A helical surface rich in lysine and arginine poses an awkward chemical problem: a binder must cover its nonpolar patches without burying charges that it cannot pair. The site studied here, on the excisionase of Vagococcus fluvialis, was of this kind, and the binder was a nanobody.

Target sequence: MGVRPWLSKEDFMKKYAKSESKYNSRITELREHPDFRKAYISPSNKEVWIIEEIYKNFLIWKASQRFKK

Starting nanobody: QVQLQESGGGLVQAGGSLRLSCAASGNTFGILVMGWYRQAPGKEREFVAGITINGITDYADSVKGRFTISRDNAKNTVYLQMNSLKPEDTAVYYCAVVRAPDGYPGDFDDYWGQGTQVTVSS

The two are predicted to dock like this:
């Protein structure tokens, strides 16, 4: 299997955040979580990458919290 | 839209067993969590058991050790094996799922089945 894909901000938005407002909200939420924040990689102000597999696991976790309340 | 069909409910004597099934159909892409709630007459609906797509399970304290949840991701089906049943397990059991966002409204969508009656006689 190849290297796990890292998404650019643009590619992340195509899949997970249809607006800048949703993107900012979802990234803020991700970065606040101690176990999943490592999905967000920003080497500079102009370069952002999101590790998609970790973000997917964050979504699974969120869904499980919602399922219980 | 996701449609959920429960089966396996019925009448059983205390100490007996039942196995519930819930099959999801329709737009099942992105289902992350499946599980079961129950509601007895005059009571609020309560969580029973849940299972994530990657196999992590959780149970209400009242059913731990007696109930086992499992899922078949290829069939989008969740199962609840209920052993050592007690009269207080009598309730309508509801299947529930949580789907991830994929261009539909909101962050997550929740879907519920119609429910299946479980009656445990003493």
């Amino acid at each position: 299997m190849g290297v796990r894909p890292w998404l650019s901000k643009e590619d992340f938005m195509k899949k997970y955040a249809k607006s800048e407002s949703k993107y900012n909200s979802r990234i803020t939420e991700l970065r606040e979580h101690p176990d999943f924040r490592k999905a967000y990689i920003s080497p500079s102000n102009k370069e952002v990458w999101i590790i998609e597999e970790i973000y997917k696991n964050f979504l699974i976790w969120k869904a499980s919290q919602r399922f219980k309340k | 839209q996701v449609q959920l069909q429960e089966s396996g409910g019925g009448l059983v004597q205390a100490g007996g067993s039942l196995r519930l099934s819930c099959a999801a159909s329709g737009n099942t892409f992105g289902i992350l969590v499946m599980g079961w709630y129950r509601q007895a007459p005059g009571k609020e609906r309560e969580f029973v058991a849940g299972i994530t797509i990657n196999g992590i399970t959780d149970y209400a304290d009242s059913v731990k050790g007696r109930f086992t949840i499992s899922r078949d991701n290829a069939k989008n089906t969740v199962y609840l094996q209920m052993n050592s049943l007690k009269p207080e397990d009598t309730a309508v059991y509801y299947c529930a799922v949580v789907r991830a966002p994929d261009g539909y409204p909101g962050d997550f969508d929740d879907y519920w089945g119609q429910g299946t009656q479980v009656t445990v006689s003493s």

All structures and effects on binding were computed, and none was tested by experiment. Residues are numbered sequentially along each chain, not by an antibody convention.

In the starting model, binder L32, T52, I53 and N54 gathered around target I60, while binder V33, Y37, F47, A96 and V98 surrounded target F67. The binder's D58, D107 and D110 formed salt bridges with the target's K68, R26 and R66, respectively. Each trial altered the best nanobody so far, called the parent, and was judged against it.

Trial 1, G35Y/T52M, was predicted to weaken binding. In the parent, G35 in CDR1 had only grazed target F67, and T52 in CDR2 had rested against target I60. The variant could not be placed on the target with confidence. Both side chains grew, so crowding was plausible, but neither substitution could be blamed separately.

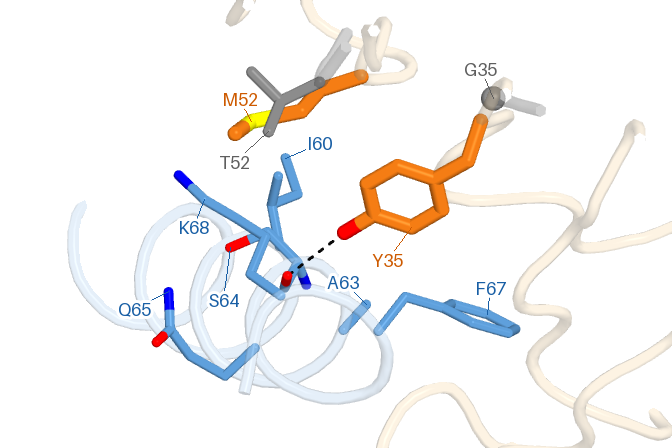
G35Y/T52M near target I60, F67 and K68, with old side chains in gray, new ones in orange and target residues in blue. The close-ups each come from a single predicted structure, whose polar contacts are dashed; the text goes by what most predictions agree on, which may be fewer bonds.

In trial 2, D110S made the nanobody less likely to bind, by the model. This CDR3 aspartate had paired with target R66, and its replacement left no reliable pose. Serine is shorter and uncharged, which suggested that the salt bridge mattered.

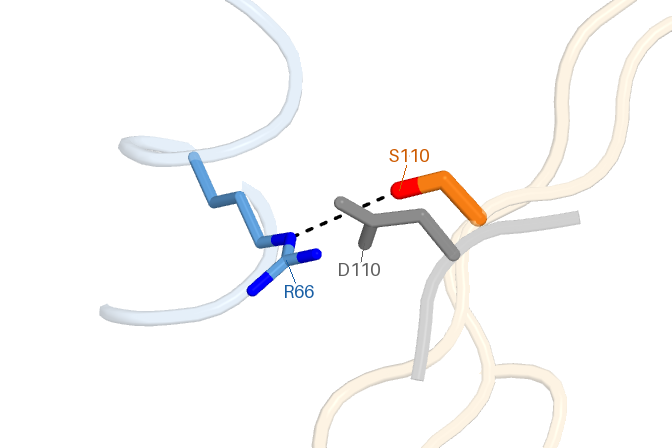
D110S beside target R66.

Trial 3 combined V98W/D107Y in CDR3 and weakened predicted binding. Binder V98 had lain against target A63 and F67, and binder D107 had paired with target R26. The variant's position was uncertain, so either the bulk of tryptophan or the missing charge could have been responsible.

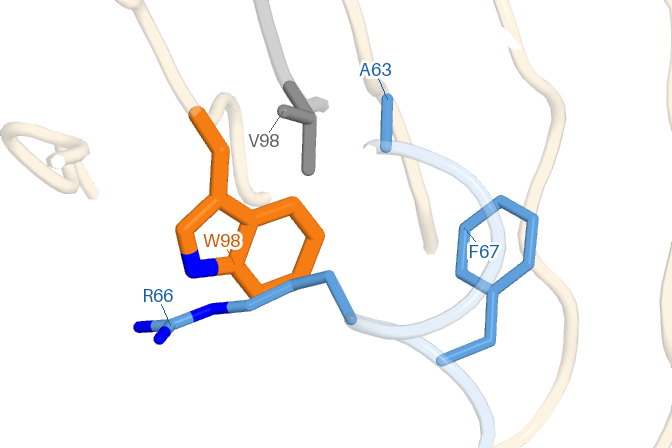
V98W among target A63, R66 and F67.

T52I, in trial 4, was predicted to weaken binding. Isoleucine might seem a natural partner for target I60, which the threonine had touched, yet no dependable complex emerged. The position may have needed threonine's hydroxyl or its smaller size; the contacts did not settle the matter.

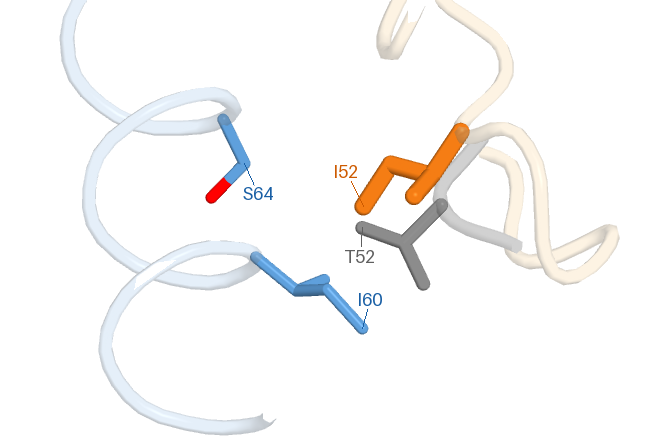
T52I near target I60 and S64.

Trial 5 introduced G50Q in CDR2, which was predicted to strengthen binding. Where glycine had scarcely reached target F67, glutamine lay against target S64 and K68 and hydrogen-bonded to the S64 backbone. It probably filled vacant space with an amide suited to these polar neighbours. Binder V33 and F47 lost touch with target F67, but binder V98, P105 and D110 gained contacts with target R66, R26 and F67, respectively. This variant became the parent.

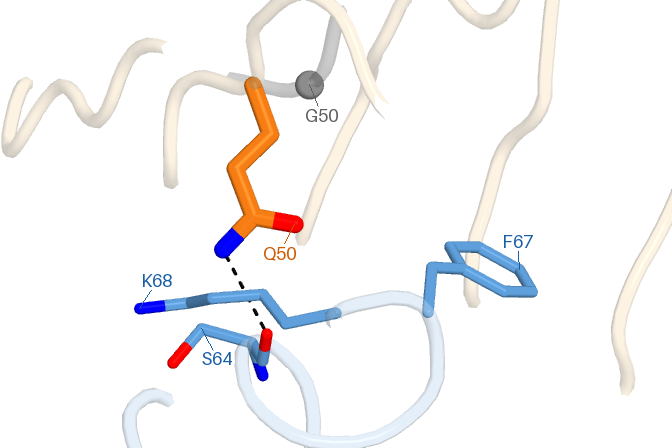
G50Q with target S64, F67 and K68.

With D102L, trial 6 left predicted binding about the same. Neither side chain at this CDR3 position engaged the target consistently. Binder P105 and D110 gave up their recent contacts with target R26 and F67 at no evident cost, and the parent was retained.

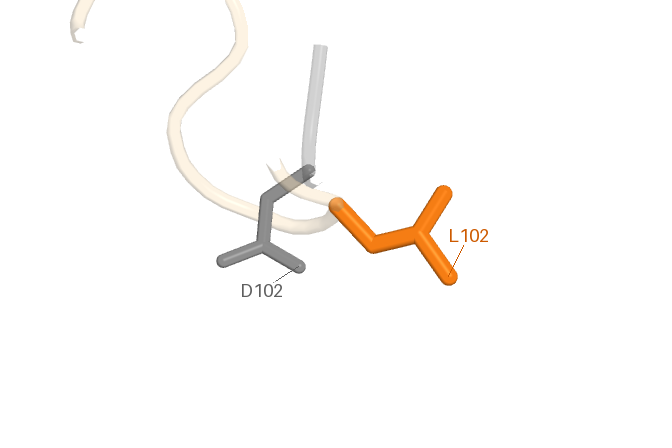
D102L, with no target residue near enough to be drawn.

Trial 7, D58W/D110Y, produced a nanobody far less likely to bind, by the model. The aspartates, in CDR2 and CDR3, had formed salt bridges with target K68 and R66, on either side of F67. Bulky neutral rings could not supply that charge pairing, a likely reason why no convincing pose was found.

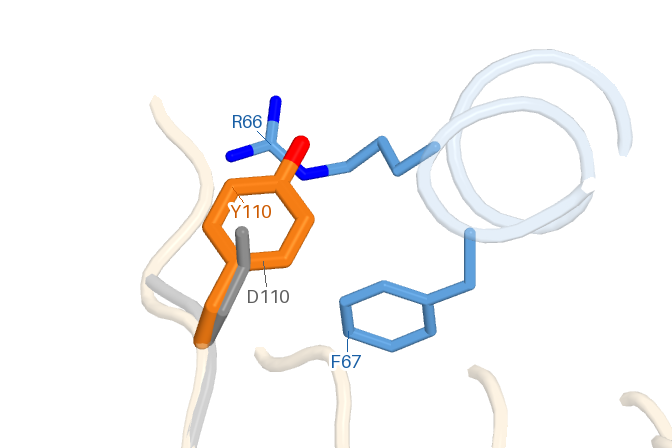
D110Y near target R66 and F67, with the variant laid onto the earlier design's pose.

In trial 8, D110Y alone was predicted to weaken binding. Tyrosine forfeited the salt bridge to target R66 and only brushed target F67, while other contacts lapsed, including that of binder V98 with target R66. Both a small and a large neutral replacement had now fared poorly, pointing to the charge. The heavier penalty in trial 7 implied that D58W had done additional harm.

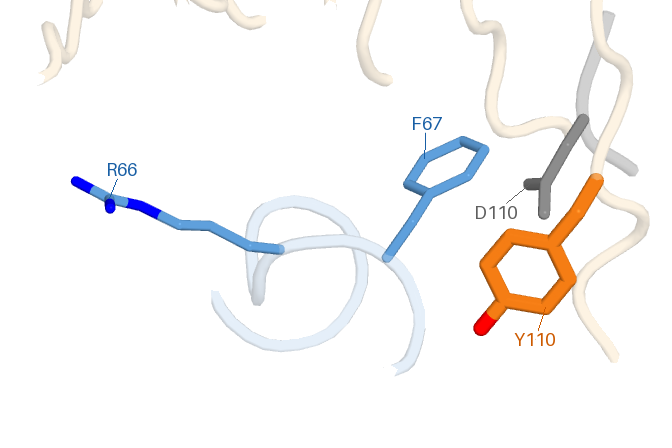
D110Y beside target R66 and F67.

L32G/Y104V, in trial 9, lowered the modelled likelihood of binding. In CDR1, L32 had covered target I60 and A63, whereas glycine hardly met I60. In CDR3, Y104 had leaned on target Y16 and K18 and hydrogen-bonded to the latter, whereas valine only skimmed target K15 and K18. Both substitutions removed contact surface, and their effects could not be separated.

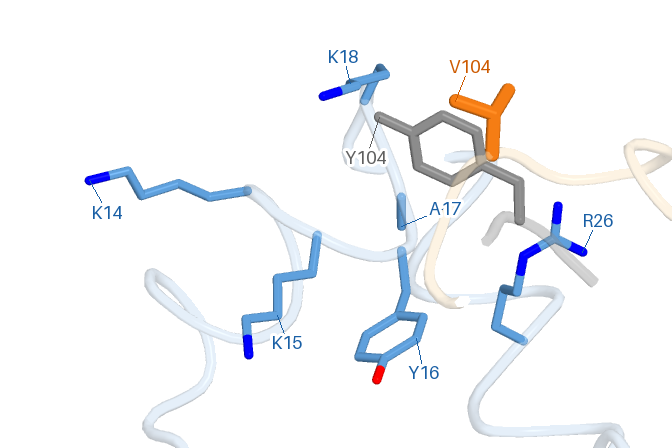
Y104V near target K15, Y16 and K18.

Trial 10 brought A96K/P105H into CDR3 and was predicted to strengthen binding. Lysine kept alanine's contact with target F67 and added a hydrogen bond to its backbone. Proline had sat against target R26, Y55 and L59; histidine instead met target K15, Y16 and K18, hydrogen-bonding to the K15 backbone and, through its own backbone, to R26. Binder Y37 gained a hydrogen bond to the target's K68 backbone, while binder Q50 lost its bond to target S64. Backbone bonding may explain how a lysine was tolerated on so basic a surface, although neither substitution was tested alone. Both were carried forward.

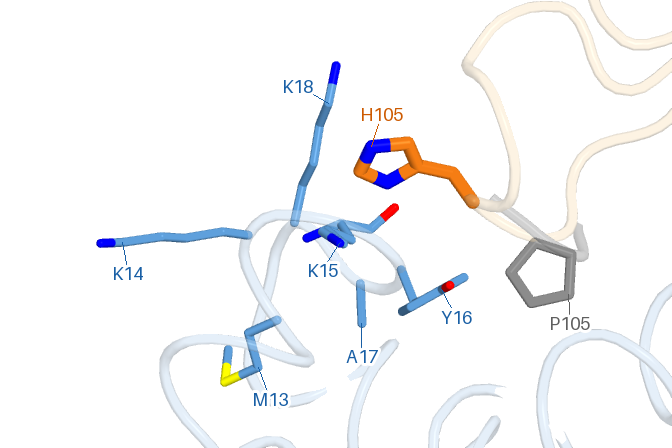
P105H along target M13 to K18, with the old binder laid onto the new pose.

In trial 11, A100L made binding more likely, by the model. Alanine at this CDR3 position had made no lasting contact, but leucine reached target L59, as did binder L32. Binder V98 also regained target R66, and the backbone of binder Y104 hydrogen-bonded to target R26. Added nonpolar burial may have contributed, and the substitution was kept.

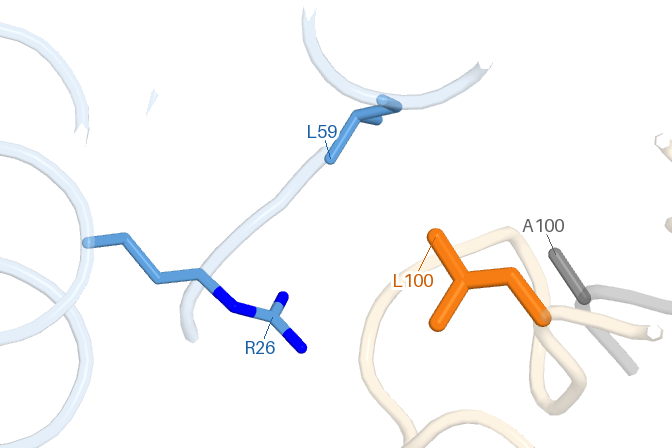
A100L near target R26 and L59.

Y104S, in trial 12, had no appreciable effect on predicted binding. Serine lost the tyrosine's contact with target Y16 and its backbone bond to target R26, and binder L32 and L100 parted from target L59. However, binder D107 paired with target R26 and binder F108 met L59, perhaps compensating. The parent kept its tyrosine.

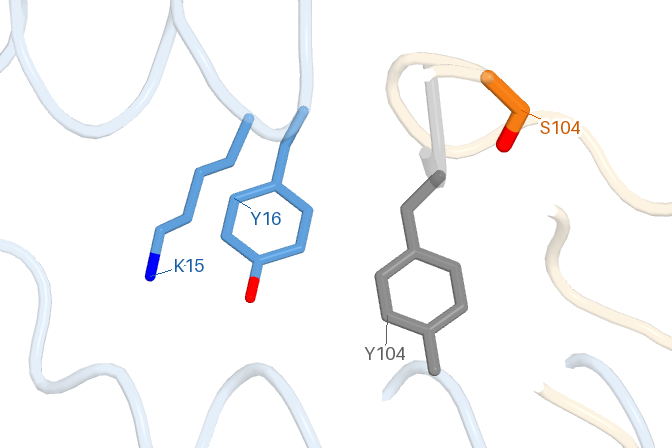
Y104S near target K15 and Y16.

Trial 13, G35R/T52S, was predicted to weaken binding. Unlike glycine, arginine hydrogen-bonded to the target backbone at A63, S64 and R66 and pressed against K68. Yet binder V33, Y37 and F47 no longer packed around target F67, and serine retained little of threonine's contact with target I60. The new hydrogen bonds apparently did not repay the lost packing, although each substitution's share was unknown.

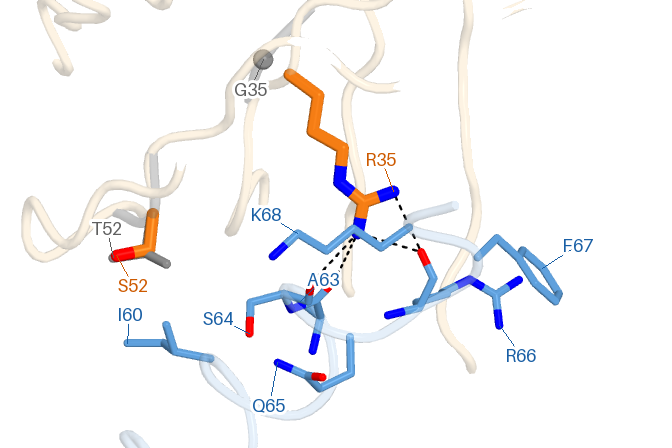
G35R/T52S alongside target I60 and A63 to K68.

L100F, in trial 14, strengthened predicted binding. Leucine had touched only target L59, whereas phenylalanine spanned target Y16, R26 and L59. A broad aromatic ring can lie against aromatic, guanidinium and aliphatic groups alike, which probably suited this mixed patch. The backbone hydrogen bond to target R26 passed from binder Y104 to G103, and the tyrosine shifted from target Y16 to M13 and K14. The variant replaced the parent.

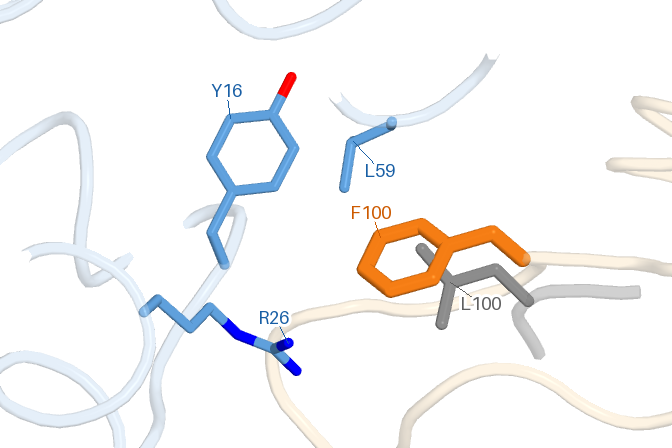
L100F among target Y16, R26 and L59.

In trial 15, V33Y was predicted to weaken binding greatly. This CDR1 valine had fitted against target A63, S64 and F67, and with tyrosine the model found no trustworthy arrangement. So close to the target helix, there was probably no room for the ring.

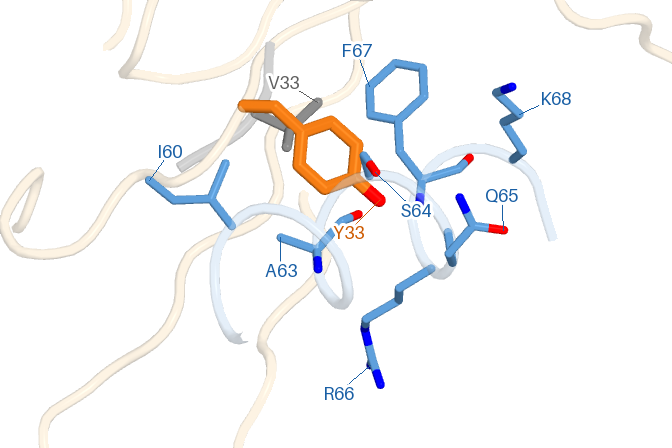
V33Y near target A63, S64 and F67, with the variant laid onto the earlier design's pose.

Trial 16, F100T, left the nanobody less likely to bind, by the model. Threonine held none of the ring's contacts with target Y16, R26 and L59, and binder G103 lost its bond to R26. Binder Y104 moved onto target Y16 and L59, evidently without making up the difference. The result supported a need for nonpolar reach at position 100.

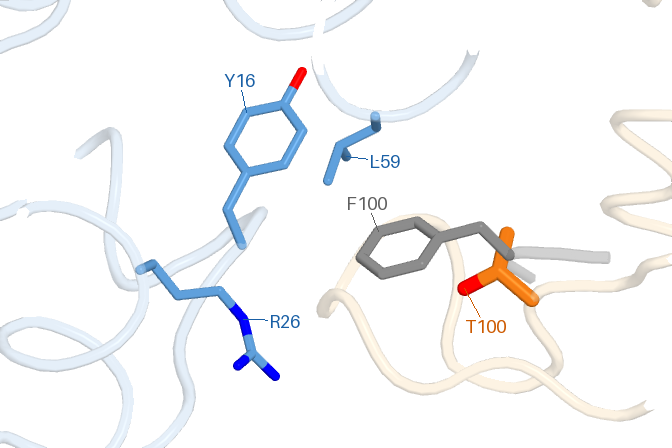
F100T with target Y16, R26 and L59.

N54T, in trial 17, left the modelled likelihood of binding essentially unchanged. The CDR2 asparagine had rested on target I60, while threonine made only glancing contact, suggesting that this interaction contributed little. The substitution was not adopted.

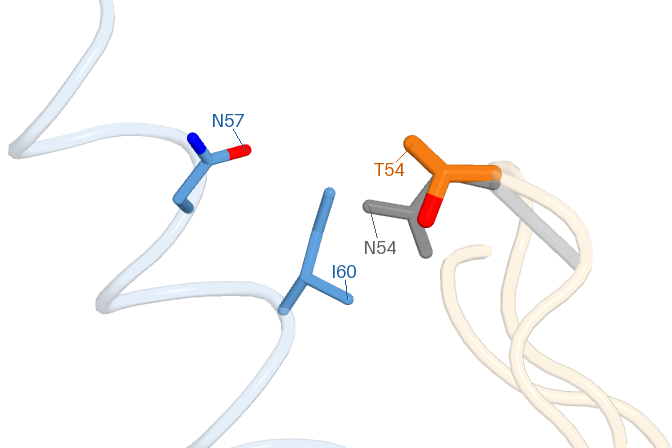
N54T near target N57 and I60.

The best design was therefore that of trial 14, which carried G50Q/A96K/A100F/P105H relative to the start. It had a confidently modelled interface and was, by the model, far more likely to bind than the starting nanobody.

Final sequence: QVQLQESGGGLVQAGGSLRLSCAASGNTFGILVMGWYRQAPGKEREFVAQITINGITDYADSVKGRFTISRDNAKNTVYLQMNSLKPEDTAVYYCKVVRFPDGYHGDFDDYWGQGTQVTVSS

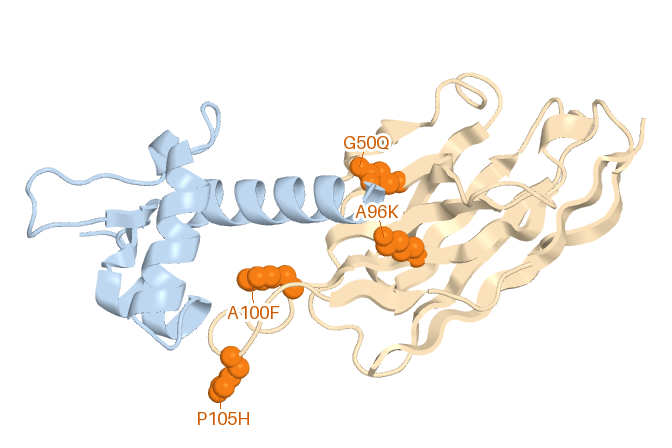
The final complex, with the target in pale blue, the binder in pale orange and side chains that differ from the start as orange spheres.

Overall, the predictions favored a binder that enclosed target F67 with compact V33 and V98 and aromatic Y37 and F47, and covered target L59, I60 and A63 with L32, T52, I53 and F108. They favored acidic partners for the flanking target R66 and K68, most clearly at binder position 110 and, by inference, at 58. The gains traceable to single substitutions came from glutamine at binder position 50 and a large nonpolar side chain at 100, where phenylalanine did best. Binder K96 and H105 were supported only as a pair, and the histidine was not among the final interface contacts. Binder positions 54, 102 and 104 each tolerated the substitution tried there alone. The changes to avoid were a bulky ring at binder position 33, isoleucine at 52 and loss of the charge at 110. Large residues at 35 or 98 and glycine at 32 were also suspect, although they were tried only alongside other substitutions.